The target was a bacterial Rho-GAP domain-containing protein.

Target sequence: MTGEAGAKGLITMSGKQITVTLSESTYKRLTETAHSFAITDEEVISQSMALLLPALESDLPQSEYQDLSKLPLLSDLLLWKVAHSTMDDQRQNALEQLAENQKHRPLTEAEQSELRILMHEAESIMLRKAEASRLLALRGHTVFVPS

Starting minibinder sequence: MEDEEEEDEEDRWERVLDFIAERLEEAAEAADDDDDGGSPSYRSSSTSALIAFVHFARDNGSLTAVVEFLRYF

Backbone model:
């Protein structure tokens, strides 16, 4: 029987605790949200972090993950810039040409190398766009409107 | 033993498209919070088109389909 001194109602086995200072406006949003859903402030924080942070279980290269992990910290303005980012038109056209070439013949070794480089750049852009769009939607914005 | 070899480019594209689809689906769920009895079609106007396209690109597997999704997205 081990009396647990110093623990003031902490129950989690694998949970971690941190202390943060929130702006008054963020604190008000937190408490109003908790009230609306009849849950605790802590639960709102935990659920919000789980929804906003990128998945750590991705098989993607570490560098793409590091870029994604910074997005939840961006302002809405900066997230919109990411969500609207596009691949350079010239590089997009090169991808399309390589795709067309591949329909008719095997790509050359040089073309395959170019394809790999261009596709990795495109993938980085798409991953960032998808994550930024998810975050904006979770923050209450309307995303993916037709032009 | 041979697991250290780099992933096939096709396998990588598939995982990237899965990641994107997951994110788009989460965004669509956030948009549905205010829909209590309305049709899923309200959520499904533009976001479902993107989700359908990314699934099509992944399932098709051709470079052309992936590049077309990239242009669309």
């Amino acid at each position: 029987m081990t009396g647990e001194a110093g623990a003031k109602g902490l129950i989690t086995m694998s949970g971690k605790q941190i202390t943060v200072t929130l702006s008054e406006s963020t604190y008000k949003r937190l408490t109003e949200t908790a009230h609306s859903f009849a849950i605790t402030d802590e639960e709102v924080i935990s659920q919000s972090m789980a929804l906003l942070l990128p998945a750590l279980e991705s098989d993607l290269p570490q560098s793409e993950y590091q870029d994604l992990s910074k997005l939840p910290l961006l302002s809405d303005l900066l997230l919109w810039k990411v969500a609207h980012s596009t691949m350079d038109d010239q590089r997009q056209n090169a991808l399309e040409q390589l795709a067309e070439n591949q329909k008719h013949r095997p790509l050359t070794e040089a073309e395959q190398s170019e394809l790999r480089i261009l596709m990795h750049e495109a993938e980085s852009i798409m991953l960032r766009k998808a994550e930024a769009s998810r975050l904006l939607a979770l923050r209450g914005h309307t995303v993916f409107v037709p032009s | 033993m041979e697991d250290e070899e780099e992933e096939d480019e096709e396998d990588r594209w598939e995982r990237v498209l899965d990641f994107i689809a997951e994110r788009l689906e989460e965004a669509a769920e956030a948009a549905d919070d205010d829909d209590d009895g309305g049709s899923p079609s309200y959520r499904s106007s533009s976001t479902s088109a993107l989700i359908a396209f990314v699934h099509f690109a992944r399932d098709n597997g051709s470079l052309t389909a992936v590049v077309e999704f990239l242009r669309y997205f």

All structures and binding effects here were computed rather than measured, so they may be mistaken.

## Variant 1: L63P

The substitution L63P, in the binder's third helix, was predicted to be strongly destabilizing for binding. Leucine had rested against the target's A99, Q102, L115 and M119, whereas proline reached only A99 and M119. Proline has less reach and lacks the backbone NH that a helix uses for hydrogen bonding, so it probably cost both packing and helix stability. The starting design was kept.

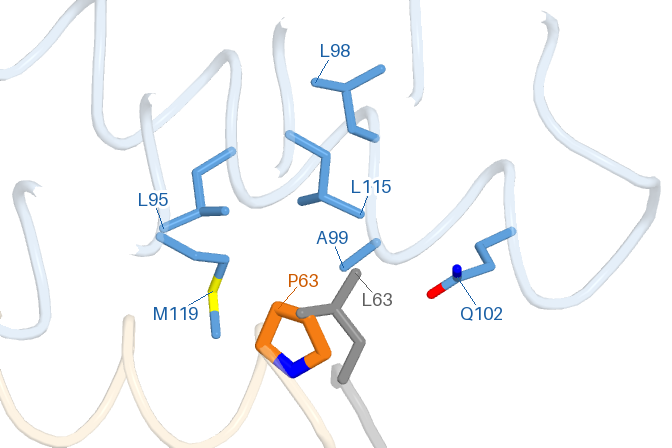
L63P near target residues A99, Q102, L115 and M119, with the old side chain in gray, the new one in orange and the target's residues in blue. Here and below, any dashes link polar atoms that lie close in one sampled model; the text follows the consensus of the predictions, so the two can differ.

## Variant 2: F19W, L24E, E26Q and F73V

Following F19W, L24E and E26Q in the first helix and F73V at the binder's tail, predicted binding was sharply reduced. Originally, F19 had lain against the target's L60, L68 and L127, L24 had met its F144, E26 had formed a salt bridge with its R134, and F73 had covered its M126, K129 and A130.

The variant could not be placed reliably, leaving its contacts unknown. Adding charge beside an aromatic ring and resizing hydrophobic side chains were plausible problems, but no single substitution could be blamed. None was kept.

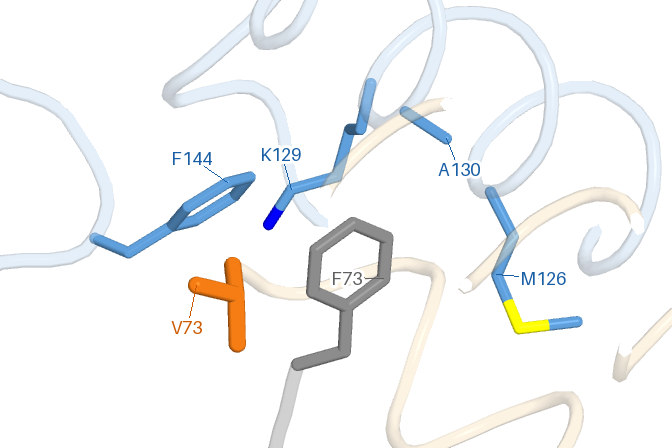
F73V with target residues M126, K129, A130 and F144, the variant overlaid on the earlier design's pose.

## Variant 3: E7D

In the model, the E7D variant looked like neither a better nor a worse binder than the starting design. Neither residue made a lasting target contact from this spot early in the first helix, which likely explains why a shorter side chain of the same charge mattered little. E7 stayed.

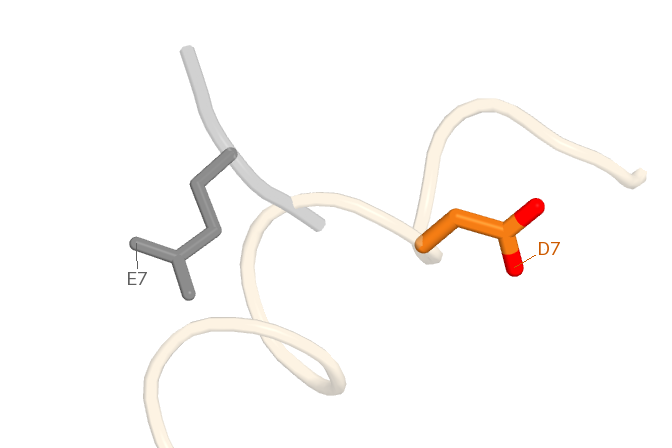
E7D, with the old binder overlaid on the new pose and no target residue near enough to draw.

## Variant 4: E6D

One position earlier, E6D was predicted to be neutral for binding. The binder's glutamate had only grazed the target's R116, and the shorter aspartate had no consistent partner. That marginal contact apparently contributed little, and the substitution was not carried forward.

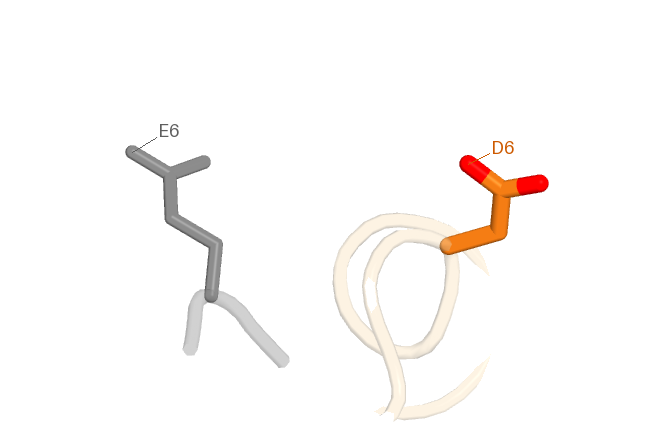
E6D, with the old binder overlaid on the new pose and no target residue within drawing range.

## Variant 5: A27V

Following A27V in the first helix, predicted binding to the target was enhanced. Alanine had merely brushed the target's S133, R134, A137, V143 and F144. Valine settled against S133, A137 and F144, suggesting that its extra methyl groups filled a small, largely nonpolar gap.

This seemed to outweigh some losses: the binder's A30 left the target's L138, its L70 left the target's Q92, and its S46 lost a hydrogen bond to the target's F144 backbone. The variant became the best design so far.

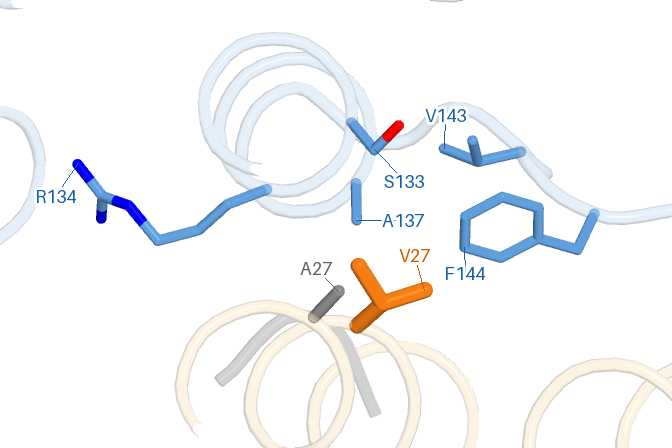
A27V among target residues S133, R134, A137, V143 and F144.

## Variant 6: W13M

The W13M variant was predicted to bind about as well as the best design so far. On the first helix, tryptophan had touched the target's M119 and E123 and hydrogen-bonded to the latter, while methionine kept only the packing against E123. Meanwhile, the target's Q92 regained contact with the binder's L70 but lost a backbone hydrogen bond with the binder's V67. The large ring seemed dispensable, but replacing it offered no advantage, so W13 remained.

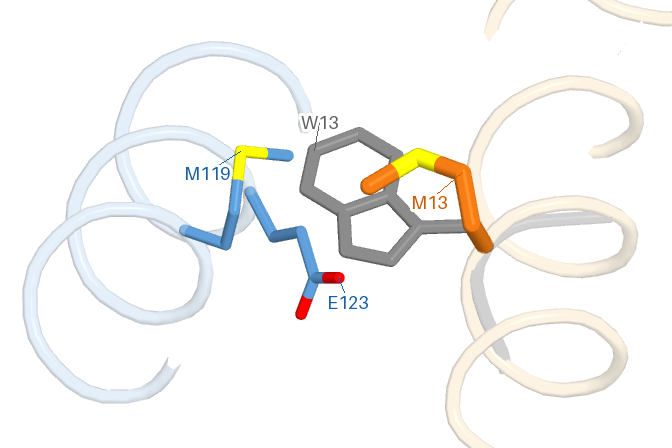
W13M beside target residues M119 and E123.

## Variant 7: E6Q, E9M, I20V and L70F

Together, E6Q, E9M and I20V in the first helix and L70F in the third were predicted to stabilize binding. E6 had lacked a steady partner, but Q6 hydrogen-bonded to the target's Q102. E9 had sat near the target's similarly negative E123, whereas M9 lay against the target's nonpolar L115 and M119. I20 had touched the target's A130, and V20 met M126 as well.

At position 70, leucine had contacted just the target's M126, while phenylalanine nestled among M87, Q92, L95, A122, I125 and M126. Fuller hydrophobic packing and relief of charge repulsion were likely contributors, although no substitution was tested alone. All four joined A27V in the best design so far.

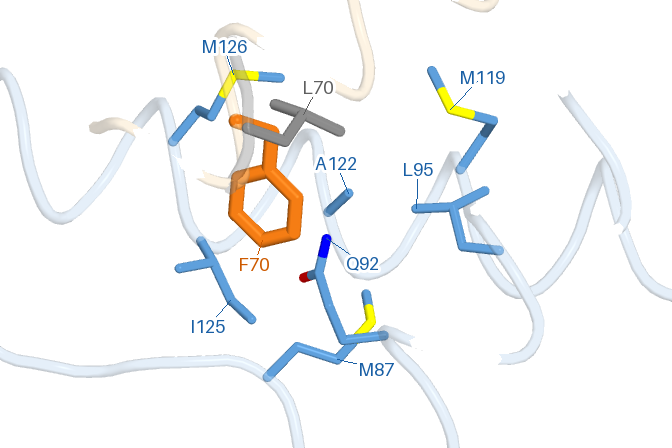
L70F with target residues M87, Q92, L95, A122, I125 and M126.

## Variant 8: Y42E

Following Y42E in the second helix, predicted binding was essentially unaltered. Tyrosine had made no persistent contact, and glutamate only skimmed the target's P146, as might be expected at the edge of an interface. A new hydrogen bond from the binder's R23 to the backbone of the target's A55 brought no evident benefit, and Y42 was retained.

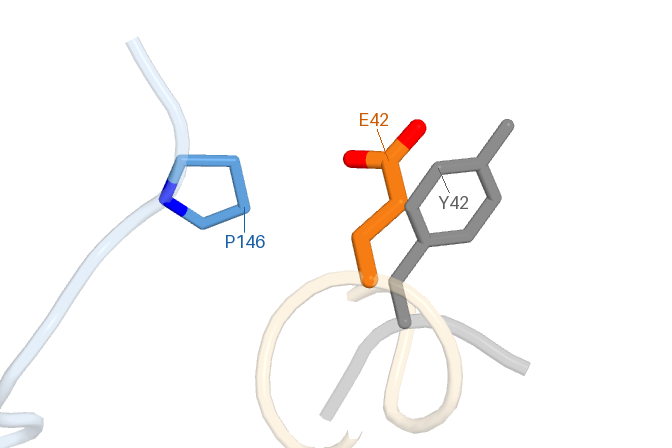
Y42E near the target's P146.

## Variant 9: M9F, R12M, V27T and L63M

The variant combining M9F, R12M, V27T and L63M looked, by prediction, like a far worse binder than the best design so far. The binder shifted on the target. In its first helix, position 9 exchanged the target's L115 for L95 and A99 while keeping M119. M12 touched the target's E123 and M126 but could not replace arginine's salt bridge to E123. Polar T27 left valine's site by the target's S133, A137 and F144 to touch L138 and hydrogen-bond to R134.

In the third helix, M63 met the target's E96 instead of A99, L115 and M119. The new contacts apparently failed to make up for the old ones, though the shift obscured each substitution's role. The set was dropped.

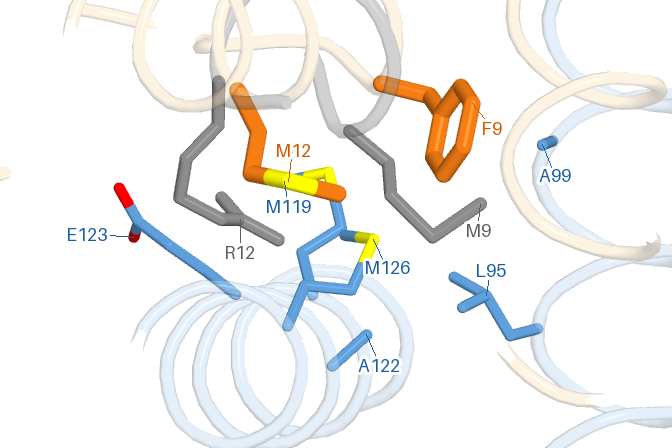
M9F and R12M with target residues L95, A99, M119, E123 and M126, the old binder overlaid on the new pose.

## Variant 10: S46N

For S46N, in the second helix, the computed verdict was neutral for binding. Serine had leaned on the target's F144. Asparagine did too, while also hydrogen-bonding to its backbone and reaching the target's P146. An exposed hydrogen bond often just replaces one with water, which may explain the lack of gain. S46 stayed.

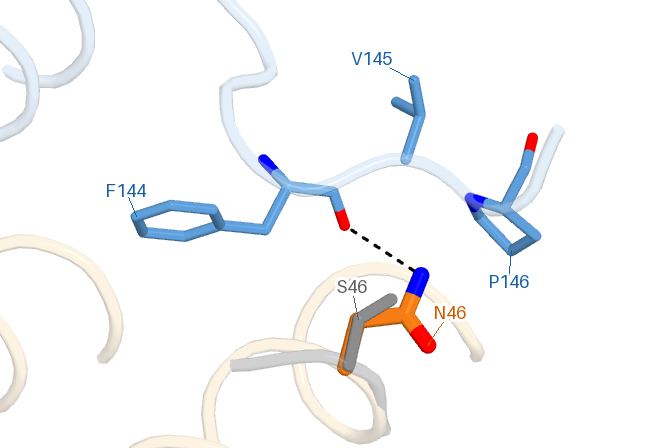
S46N alongside target residues F144, V145 and P146.

## Variant 11: R12Q, L50V, F70Y and F73I

Following R12Q, L50V, F70Y and F73I, spread across all three helices and the tail, predicted binding was greatly reduced. The pose moved, and Q12, V50 and I73 had no stable hold on the target. Gone were the salt bridge from position 12 to the target's E123, the contact from position 50 to its F144, and the tail's grip on its M126, K129, A130 and F144.

Y70 retained only the target's M126 from phenylalanine's pocket. A hydroxyl may have suited that mostly nonpolar site poorly, but the smaller side chains elsewhere could equally have driven the loss. None was carried forward.

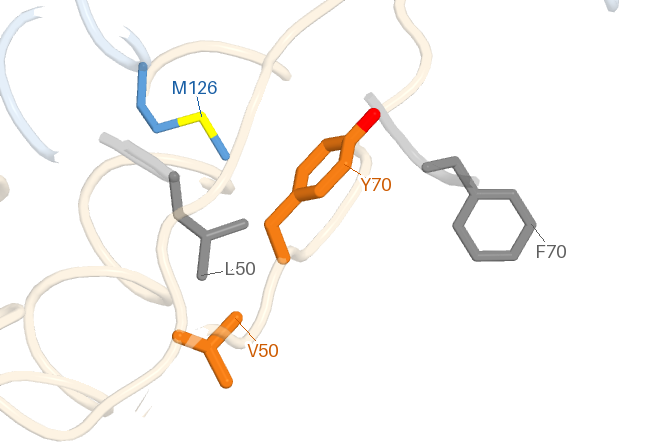
F70Y and L50V with the target's M126, the old binder overlaid on the new pose.

## Variant 12: F19Y, E26W, F69V and R71I

With F19Y and E26W in the first helix and F69V and R71I in the third, the modelled variant looked like a worse binder than the best design so far. Y19 kept phenylalanine's contacts with the target's L60, L68 and L127, traded A130 for E57, and hydrogen-bonded to E131. W26 spread over the target's R134, A137 and L138 but gave up the salt bridge to R134.

V69 scarcely reached the target's M126, where F69 had rested, and I71 touched the target's Q92 and E96 without arginine's salt bridge to E96. Nearby packing also rearranged, with the binder's L24 leaving the target's F144. Lost charge pairs and looser packing may together have outweighed the gains, and the variant was set aside.

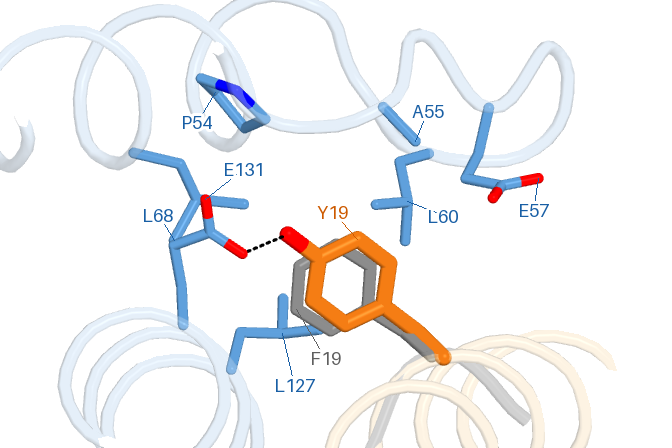
F19Y among target residues E57, L60, L68, L127 and E131.

## Variant 13: E26T

The first-helix substitution E26T was predicted to be neutral for binding. Threonine stayed against the target's R134 but lost glutamate's salt bridge to it. That charge pair therefore seemed optional, and its loss alone was unlikely to explain the previous variant. E26 remained.

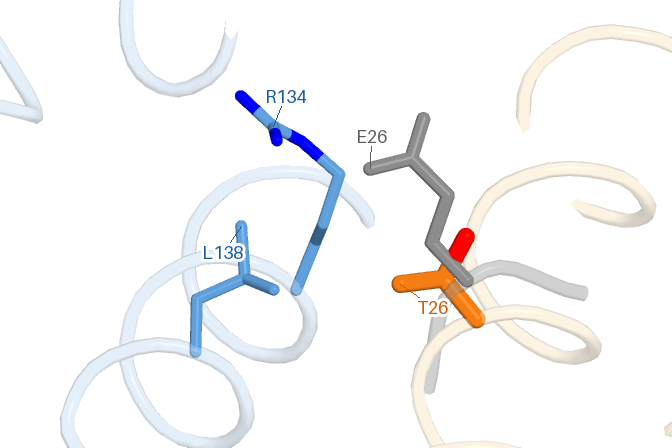
E26T near target residues R134 and L138.

## Variant 14: R43A

Following R43A in the second helix, computed binding was about the same. Neither arginine nor alanine engaged the target consistently, so removing the long, charged side chain probably took little from the interface. The substitution was not kept.

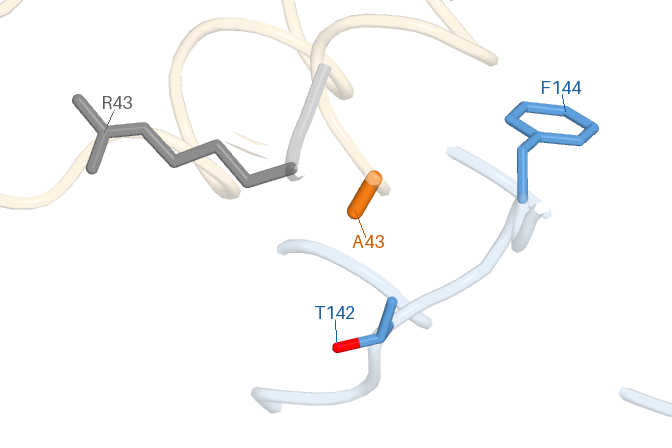
R43A with target residues T142 and F144.

## Variant 15: R23N

The R23N variant looked level with the best design so far in predicted binding. On the first helix, arginine had touched the target's A130 and R134 and formed a salt bridge with E131, at the price of sitting near R134's positive charge. Asparagine preserved the packing and hydrogen-bonded to E131 and the A130 backbone. Losing both an attraction and a repulsion may have evened out, and R23 stayed.

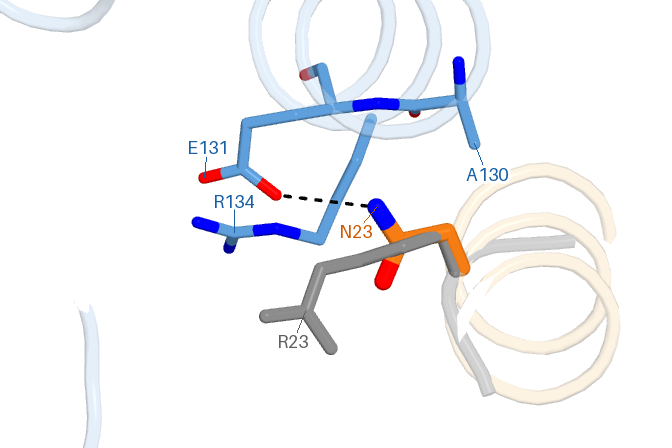
R23N beside target residues A130, E131 and R134.

## Variant 16: R12K, V16S, R23M and A30G

The combination of R12K, V16S, R23M and A30G, all in the first helix, was predicted to be severely destabilizing for binding. Previously, R12 and R23 had formed salt bridges with the target's E123 and E131, V16 had sat against its E123, M126 and L127, and A30 had touched its A137.

No dependable pose emerged, so new contacts could not explain the result. Serine may have been too polar for valine's site, and glycine may have loosened the helix, but neither effect was isolated. The set was discarded.

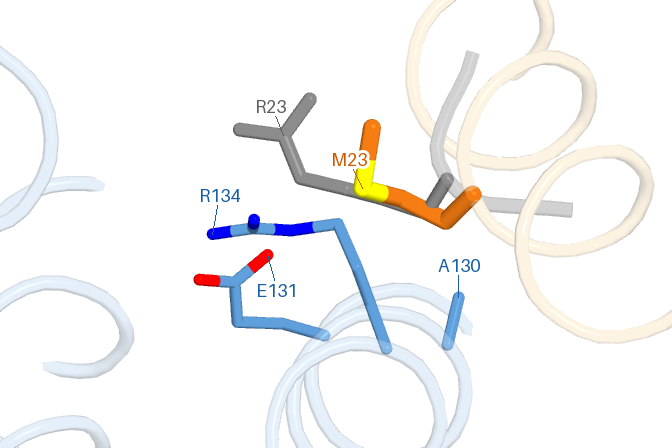
R23M with target residues A130, E131 and R134.

## Variant 17: L63P

Following L63P, this time made in the best design so far, predicted binding was reduced. Proline kept leucine's contacts with the target's L115 and M119 but lost A99. Elsewhere, the binder's Q6, M9 and W13 gained contacts, while its F19, A30 and L50 parted from the target's A130, A137 and F144, respectively.

Proline had now fared worse in both backgrounds while losing different contacts, which pointed to strain in the third helix as a possible shared cause. L63 was retained.

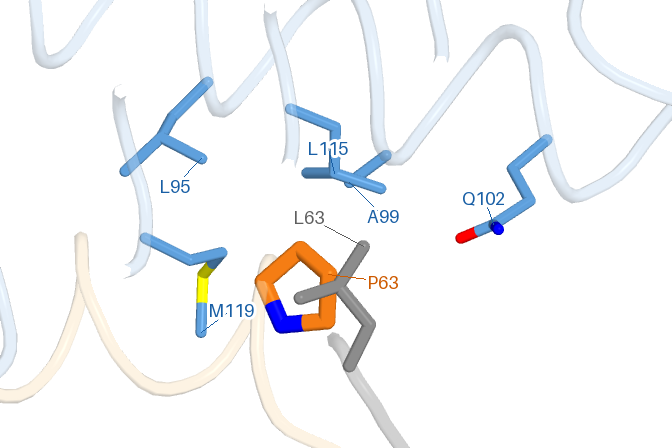
L63P among target residues L95, A99, Q102, L115 and M119.

## What this target wants from a binder

The best design overall was variant 7, carrying E6Q, E9M, I20V, A27V and L70F. It was predicted to bind far better than the starting design, with a confidently modelled interface.

Final sequence: MEDEEQEDMEDRWERVLDFVAERLEEVAEAADDDDDGGSPSYRSSSTSALIAFVHFARDNGSLTAVVEFFRYF

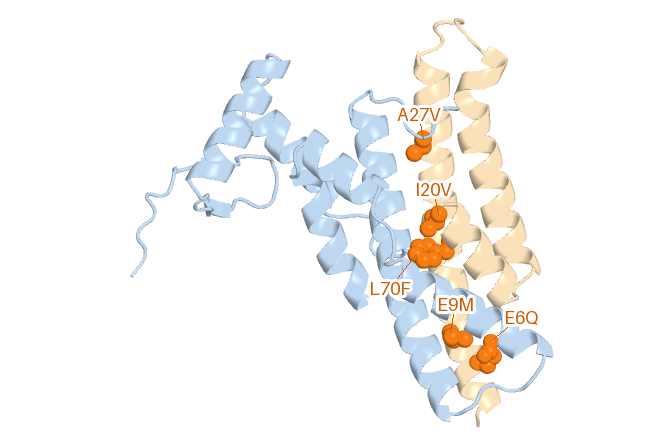
The whole final complex, with the target in pale blue, the binder in pale orange and side chains that differ from the start as orange spheres.

The predictions favored broad hydrophobic coverage of the target's helical surface from L115 to A137. On the binder's first helix, that meant methionine at 9 against the target's L115 and M119, valines at 16 and 20 around its M126, and phenylalanine at 19 against its L60, L68 and L127. Valine at 27, the only substitution that helped when tested alone, joined the binder's L24 and L50 around the target's F144. In the third helix and tail, the favored design had leucine at 63 and phenylalanines at 69, 70 and 73, with the rings surrounding the target's M126.

Polar contacts appeared to vary in value. The binder's R12 and R71 paired with the target's E123 and E96, and variants replacing them fared worse, though always alongside other substitutions. Salt bridges from binder positions 23 and 26 could each give way to a neutral polar residue, and single changes at 6, 7, 13, 42, 43 and 46 made little predicted difference.

The predictions most directly disfavored proline at binder position 63. More tentatively, since the evidence came from combined substitutions, they argued against an acidic residue at 9, polar groups at 16, 24, 27 and 70, and smaller side chains at 50, 69 and 73.